# Substitutions in a minibinder against a DUF2384 domain-containing protein

The target was a DUF2384 domain-containing protein from Rhodohalobacter sp. SW132.

Target sequence: MLMSEYPSNNIFRDAGVAYVSQNEAEKVKMVRAGLLKESIEKLSEITSISVKDLVTVLPVSERQFNRYDSNTRLKKDLSEHVLIIADVLLKGTDVFGSPEKFKTWVFTPNTALGSEKPFTLLDTSFGAALVTDLLGRIEHGVYS

Starting binder: QLEEILREFQEYFRAYLQLAKEIRKILKKEGNPEALEEFEAIDQIIFEQFQQLEQQLIEEAERRERERRRRRQ

Folding the sequences together gives this model.
Amino acid sequence: MLMSEYPSNNIFRDAGVAYVSQNEAEKVKMVRAGLLKESIEKLSEITSISVKDLVTVLPVSERQFNRYDSNTRLKKDLSEHVLIIADVLLKGTDVFGSPEKFKTWVFTPNTALGSEKPFTLLDTSFGAALVTDLLGRIEHGVYS
Amino acid sequence: QLEEILREFQEYFRAYLQLAKEIRKILKKEGNPEALEEFEAIDQIIFEQFQQLEQQLIEEAERRERERRRRRQ
């Protein structure tokens, strides 16, 4: 974190790790340093998606998550998945123009997904990629 | 054709999303929190109606395709 100041991203600025929806090299550094548990709480605040809901798609049990202090450094696999879903959730918020509209969409069963909620797909990187593709189609007008 | 109507509706829906983003940007820049709150409430209602109608059109299109396949048995 010796570079030019990244845009303020409340989600990950603590502990000297600033989230930037930029390049993959910075995400590697963030994952290796380990995100703070507080990062999940800040993601919840920005997206208006409850922490309880976010935990359902993260590789951590609710019981273990509740044991963490806010300054606990998350393991590498958990940190990586938090960044994966943060990218999707922040993109979705931008595509729909508000957290509330995106929340409505991401939790509404979608006929194109066999009546699954897009949110439930975020528990794997493959599902996150599918949701990202769908958001891109909504944003750029390639409905088929 | 229903598929063509659905495609045109989806273009309107996308256009509305872009318009709403521009309006929100303007209201935030003006620093009028009351106007922004009123816009957000109206915008949410309109958005939900667009989403509901889109799902209905998709479901009807799928229903007609299933009927067409059954008639080919």

Each effect reported here was judged from a predicted structure of the interface, and neither structures nor effects were measured.

## 1. Gln10Met and Gln55Tyr

Gln10Met with Gln55Tyr had a strongly negative predicted effect relative to the starting binder, the first incumbent. Binder Gln10 had rested against target Tyr143, and Gln55 had hydrogen-bonded to target Thr111. The mutant could not be placed reliably. A bulky tyrosine may have disrupted that hydrogen bond, but the pair did not separate the two substitutions.

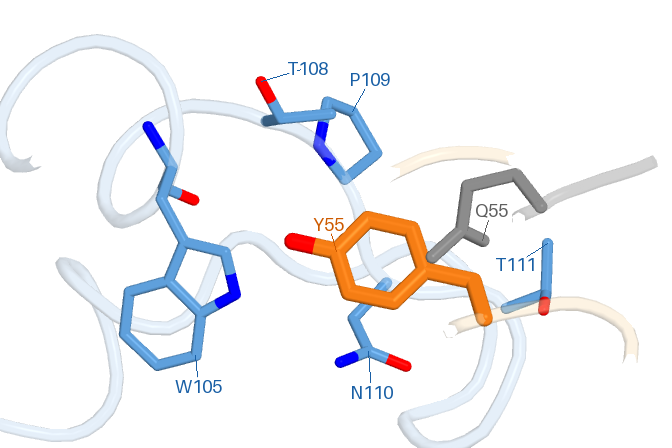
Gln55Tyr near target Pro109, Asn110 and Thr111, with the old side chain gray, the new one orange and target residues blue. Throughout, dashed lines are the polar contacts of just the one model drawn; the description keeps to bonds found in a majority of the models.

## 2. Phe47Glu

The predicted effect of Phe47Glu was strongly negative. In the binder's second helix, Phe47 had packed against target Phe96, Lys101 and Thr104, whereas the mutant had no dependable binding mode. Glutamate probably lost the ring's nonpolar packing and brought a charge that would be costly to bury.

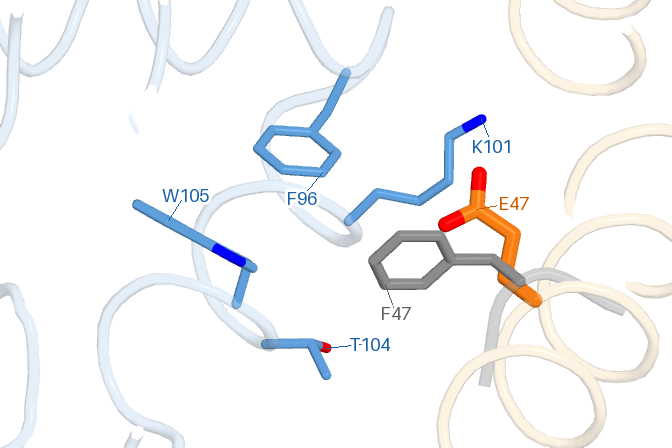
Phe47Glu laid onto the incumbent's pose, with target Phe96, Lys101, Thr104 and Trp105.

## 3. Asp43Glu and Ile58Leu

Asp43Glu and Ile58Leu together gave a strongly negative predicted effect. Binder Asp43 had formed a salt bridge with target Lys101, and Ile58 had leaned on target Thr111. The mutant's placement was uncertain. Both substitutions preserved chemical character, so side-chain length or branching may have mattered at either site.

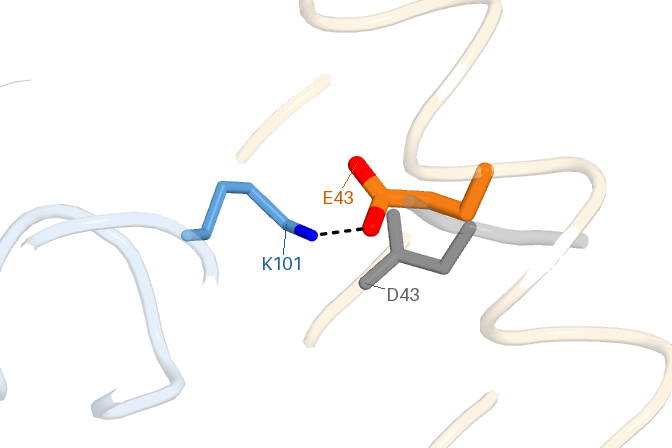
Asp43Glu beside target Lys101.

## 4. Gln51Arg

For Gln51Arg, the predicted effect was strongly negative. Binder Gln51 had only grazed target Thr104, Trp105 and Thr108, yet the arginine mutant yielded no trustworthy complex. A long, charged side chain may have been hard to accommodate there.

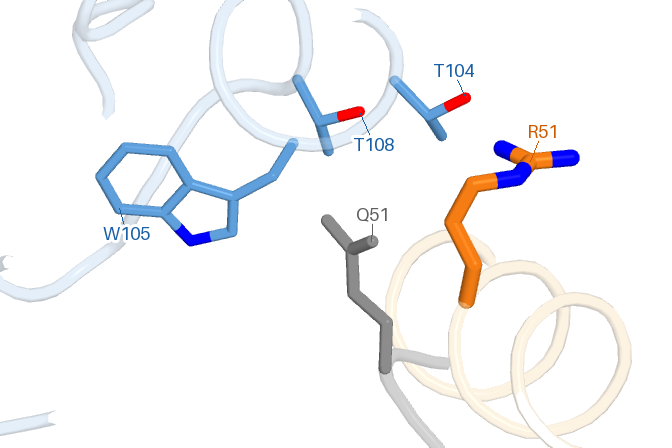
Gln51Arg with target Thr104, Trp105 and Thr108.

## 5. Gln51Thr

Gln51Thr also had a strongly negative predicted effect, and its position on the target was unresolved. Threonine is short and polar, so it may have covered target Trp105 even less than glutamine did. Excess bulk could not account for both results at this position.

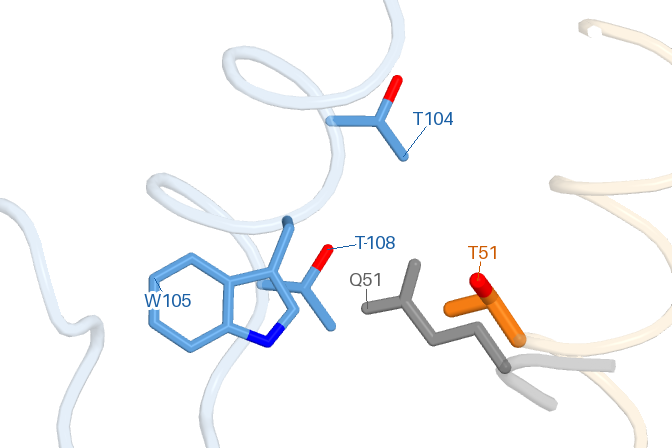
Gln51Thr with target Thr104, Trp105 and Thr108.

## 6. Glu11Met, Leu17Gln and Lys21Arg

Combining Glu11Met, Leu17Gln and Lys21Arg in the first helix produced a negative predicted effect. Binder Glu11 had no consistent partner, but Leu17 had packed against target Phe96, and Lys21 had hydrogen-bonded to the backbone of target Asp94 while touching Gly97. No reliable arrangement emerged for the mutant. A polar glutamine facing Phe96 was a plausible cause, although no substitution was isolated.

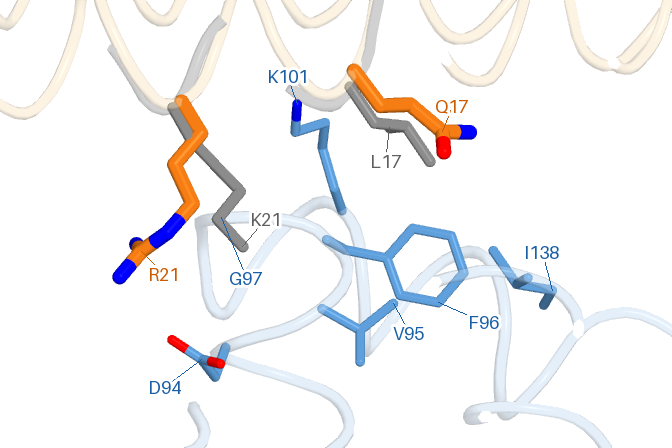
Lys21Arg and Leu17Gln laid onto the incumbent's pose, near target Asp94, Phe96 and Gly97.

## 7. Gln44Leu

The predicted effect of Gln44Leu was positive, and this mutant became the incumbent. Binder Gln44 had touched target Lys101 and hydrogen-bonded to Thr104. Leucine gave up that bond and packed against both Glu100 and Lys101. These charged residues have nonpolar stems, and covering them was apparently worth more than the hydrogen bond.

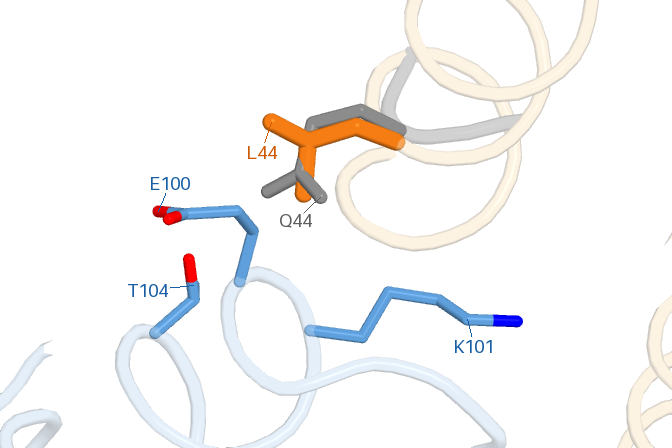
Gln44Leu with target Glu100, Lys101 and Thr104.

## 8. Arg24Leu and Asp43Thr

Arg24Leu paired with Asp43Thr had a strongly negative predicted effect, so the Leu44 incumbent stood. Binder Arg24 had brushed target Gly97 and Ser98, while Asp43 had held the salt bridge to Lys101. The mutant could not be located with confidence. Removing the acid was the more obvious chemical loss, but a contribution from Leu24 could not be excluded.

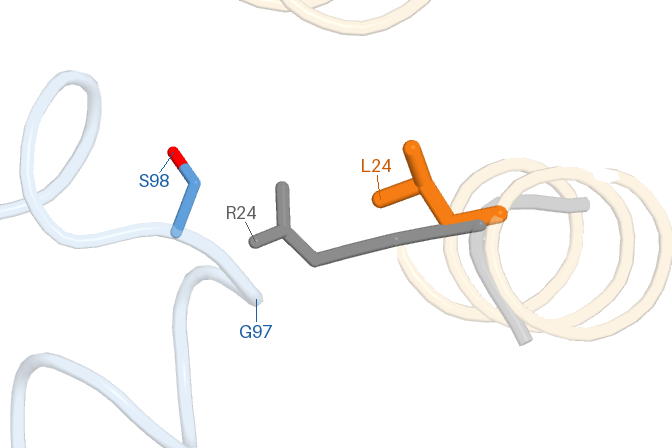
Arg24Leu laid onto the incumbent's pose, beside target Gly97 and Ser98.

## 9. Gln51Leu and Glu54Asp

With Gln51Leu and Glu54Asp, the predicted effect was positive, and both were carried forward. Binder Gln51 had packed against target Trp105 in the incumbent, and leucine extended this contact to Thr108. Asp54 lost glutamate's faint contact with target Tyr143. Elsewhere, binder Tyr16 gained a hydrogen bond to target Lys101, and Gln55 met target Asn110.

A preference for nonpolar packing at position 51 would fit both this result and the arginine and threonine mutants, although leucine was not tested alone.

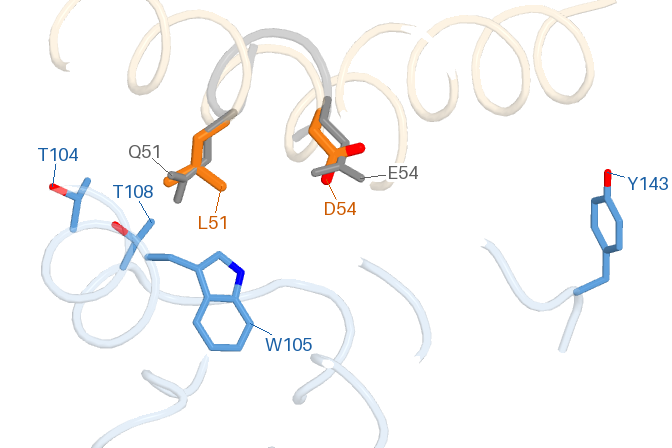
Gln51Leu and Glu54Asp with target Thr104, Trp105, Thr108 and Tyr143.

## 10. Arg14Ala and Gln55Asn

Arg14Ala and Gln55Asn yielded a positive predicted effect and joined the incumbent. Binder Arg14 had lain against target Ile138, His140 and Gly141, which alanine only skimmed. Asn55 lost glutamine's packing on target Asn110, but kept the hydrogen bonds to Thr111 and added two more, one to the backbone of Pro109 and one from its own backbone to Thr111. Binder Asp54 also reached target Tyr143, while Leu44 lost contact with Glu100.

The shorter amide may have let the helix sit closer to this target loop, though the benefit could not be assigned to either substitution alone.

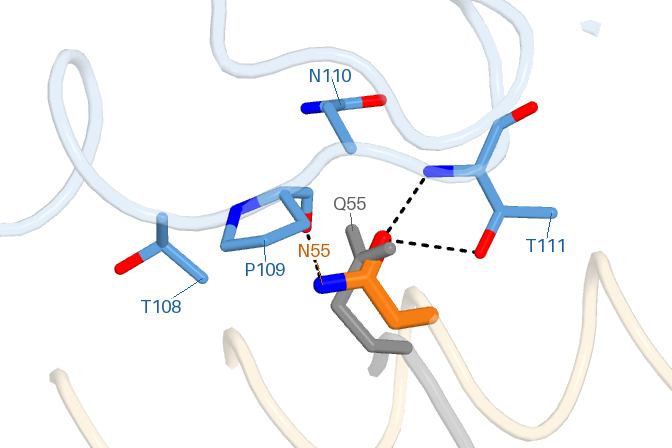
Gln55Asn with target Thr108, Pro109, Asn110 and Thr111.

## 11. Glu48Lys, Leu51Ile and Glu59Ala

The predicted effect of Glu48Lys, Leu51Ile and Glu59Ala was positive, and all three were retained. Binder Lys48 packed against target Thr104, which glutamate had scarcely reached. Ile51 kept the contact with Trp105 but not Thr108, and position 59 remained marginal to Thr111. Binder Ile58 gained contact with target Tyr143, whereas Tyr16 lost its bond to Lys101 and Phe47 no longer packed against Thr104.

Lysine's long stem may have covered Thr104 better, but these mixed changes did not clearly explain the gain.

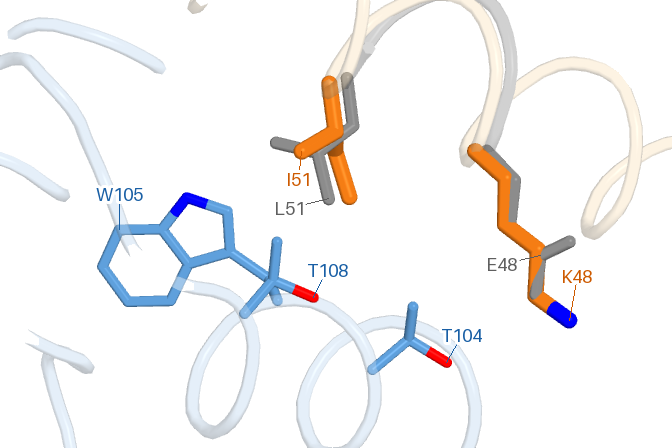
Leu51Ile and Glu48Lys with target Thr104, Trp105 and Thr108.

## 12. Ala20Leu and Glu40Arg

Introducing Ala20Leu and Glu40Arg had a strongly negative predicted effect. Binder position 20 made only slight contact with target Lys101 before and after, and position 40 exchanged a marginal contact with Ser98 for one with Glu100. Binder Lys21 lost its packing and backbone hydrogen bond with target Val95, while Phe13 gained contact with Ile138 and Arg24 was no longer close to Lys101. The larger side chains may have shifted the first helix, but the contacts explained the size of the effect poorly.

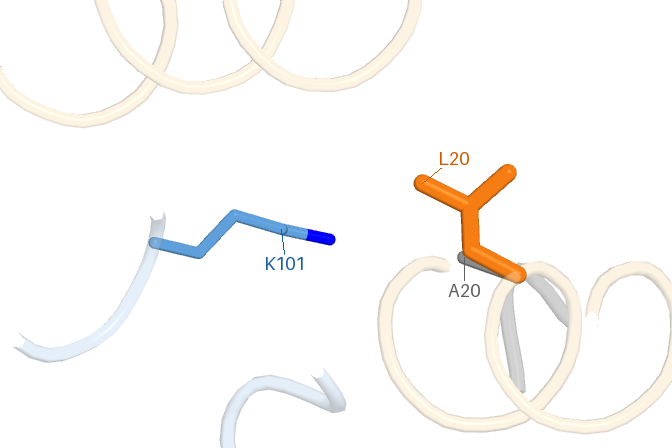
Ala20Leu beside target Lys101.

## 13. Gln10Met

Gln10Met alone had a neutral predicted effect and was not kept. Methionine extended the binder's contact from target Tyr143 to Ile138, Gly141 and Val142. Binder Phe13 also met Ile138, but Ile58 lost Tyr143, perhaps offsetting the added packing. This result pointed to Gln55Tyr as the likelier problem in the first mutant, although the background had since changed.

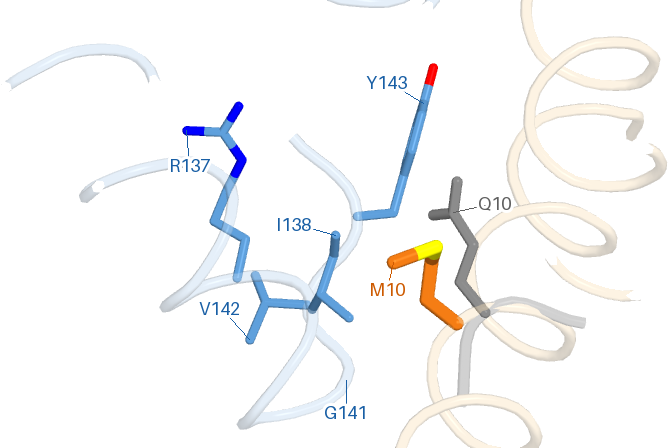
Gln10Met with target Ile138, Gly141, Val142 and Tyr143.

## 14. Gln10Asp, Lys21Glu and Phe47Leu

Together, Gln10Asp, Lys21Glu and Phe47Leu gave a strongly negative predicted effect, and the binder adopted a different pose. Binder position 10 left target Tyr143 to form a salt bridge with Lys101. Position 21 left the Asp94 and Val95 backbone, packed along Pro109 to Thr111 and hydrogen-bonded to Thr111. Position 47 exchanged Phe96, Lys101 and Trp105 for Ile138. The new contacts apparently did not compensate for the original ones.

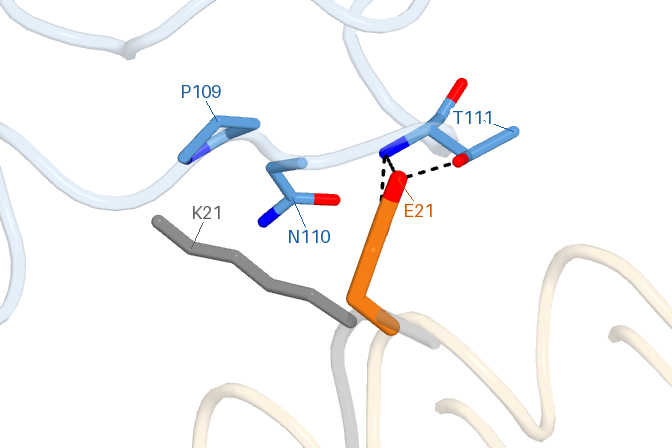
Lys21Glu near target Pro109, Asn110 and Thr111, with the old binder laid onto the new pose.

## 15. Lys21Glu and Phe47Leu

Lys21Glu and Phe47Leu without the substitution at position 10 still had a strongly negative predicted effect, and no convincing pose emerged. Unlike lysine, a charged glutamate cannot donate hydrogen bonds to the backbone carbonyls of target Asp94 and Val95. Leucine also offers less surface than phenylalanine to target Phe96 and Trp105. Either loss could have been responsible.

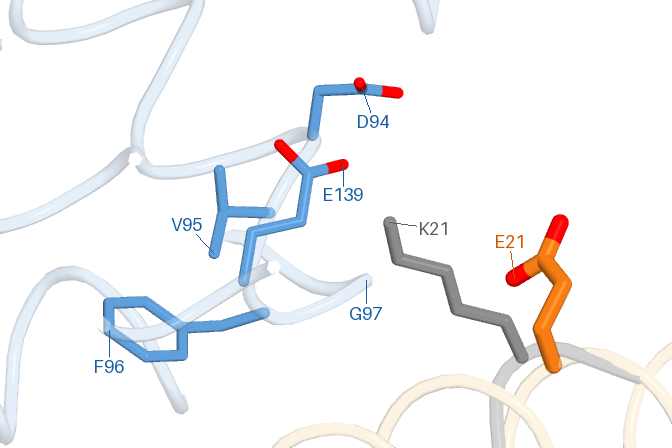
Lys21Glu laid onto the incumbent's pose, near target Asp94, Val95, Phe96 and Gly97.

## 16. Glu40Asp

The predicted effect of Glu40Asp was neutral, and the incumbent was unchanged. Binder Glu40 had just reached target Ser98, and aspartate had no lasting partner. Binder Arg24 lost its hydrogen bond to the target Gly97 backbone but also its proximity to the like-charged Lys101, changes that may have cancelled.

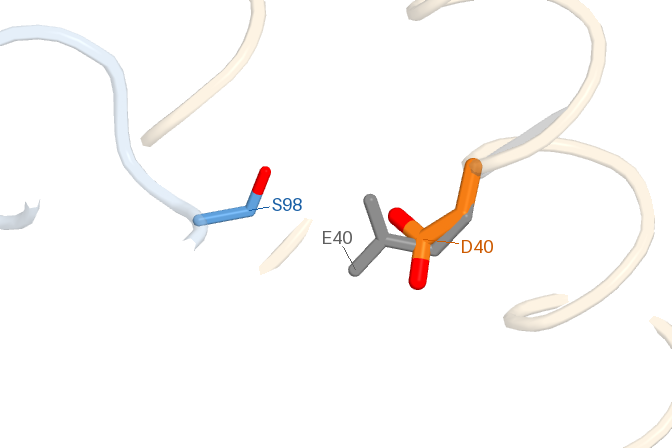
Glu40Asp near target Ser98.

## Final design and target preferences

The best design was mutant 11, which had a confidently modelled interface and a strongly positive predicted effect relative to the start. It carried Arg14Ala, Gln44Leu, Glu48Lys, Gln51Ile, Glu54Asp, Gln55Asn and Glu59Ala.

Final binder: QLEEILREFQEYFAAYLQLAKEIRKILKKEGNPEALEEFEAIDLIIFKQFIQLDNQLIAEAERRERERRRRRQ

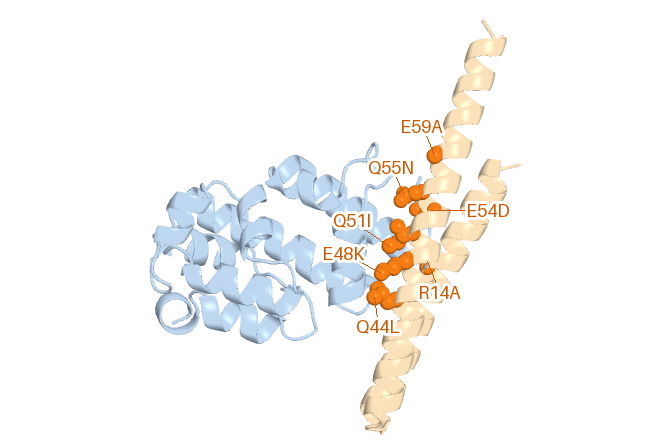
The final complex, with the target pale blue, the binder pale orange and side chains that differ from the start as orange spheres.

The predictions favored a nonpolar core on the binder: Phe47 against target Phe96, Lys101 and Trp105, Leu17 against Phe96, Leu44 along Glu100 and Lys101, and leucine or isoleucine at position 51 against Trp105. Beside this core, the best design placed Lys48 on target Thr104 and Ile58 on Thr111 and Tyr143.

Around the edge, they favored a hydrogen-bond donor, Lys21, for the target Asp94 and Val95 backbone, a short acid, Asp43, for Lys101, and a small amide, Asn55, for Pro109 and Thr111. Binder position 10 accepted glutamine or methionine, and position 40 accepted either acid.

The clearest substitutions to avoid were glutamate at binder position 47 and arginine or threonine at position 51. On evidence from combined substitutions only, the predictions also disfavored a polar residue at 17, an acid at 21, replacement of Asp43, tyrosine at 55, and enlarging positions 20 and 40 together.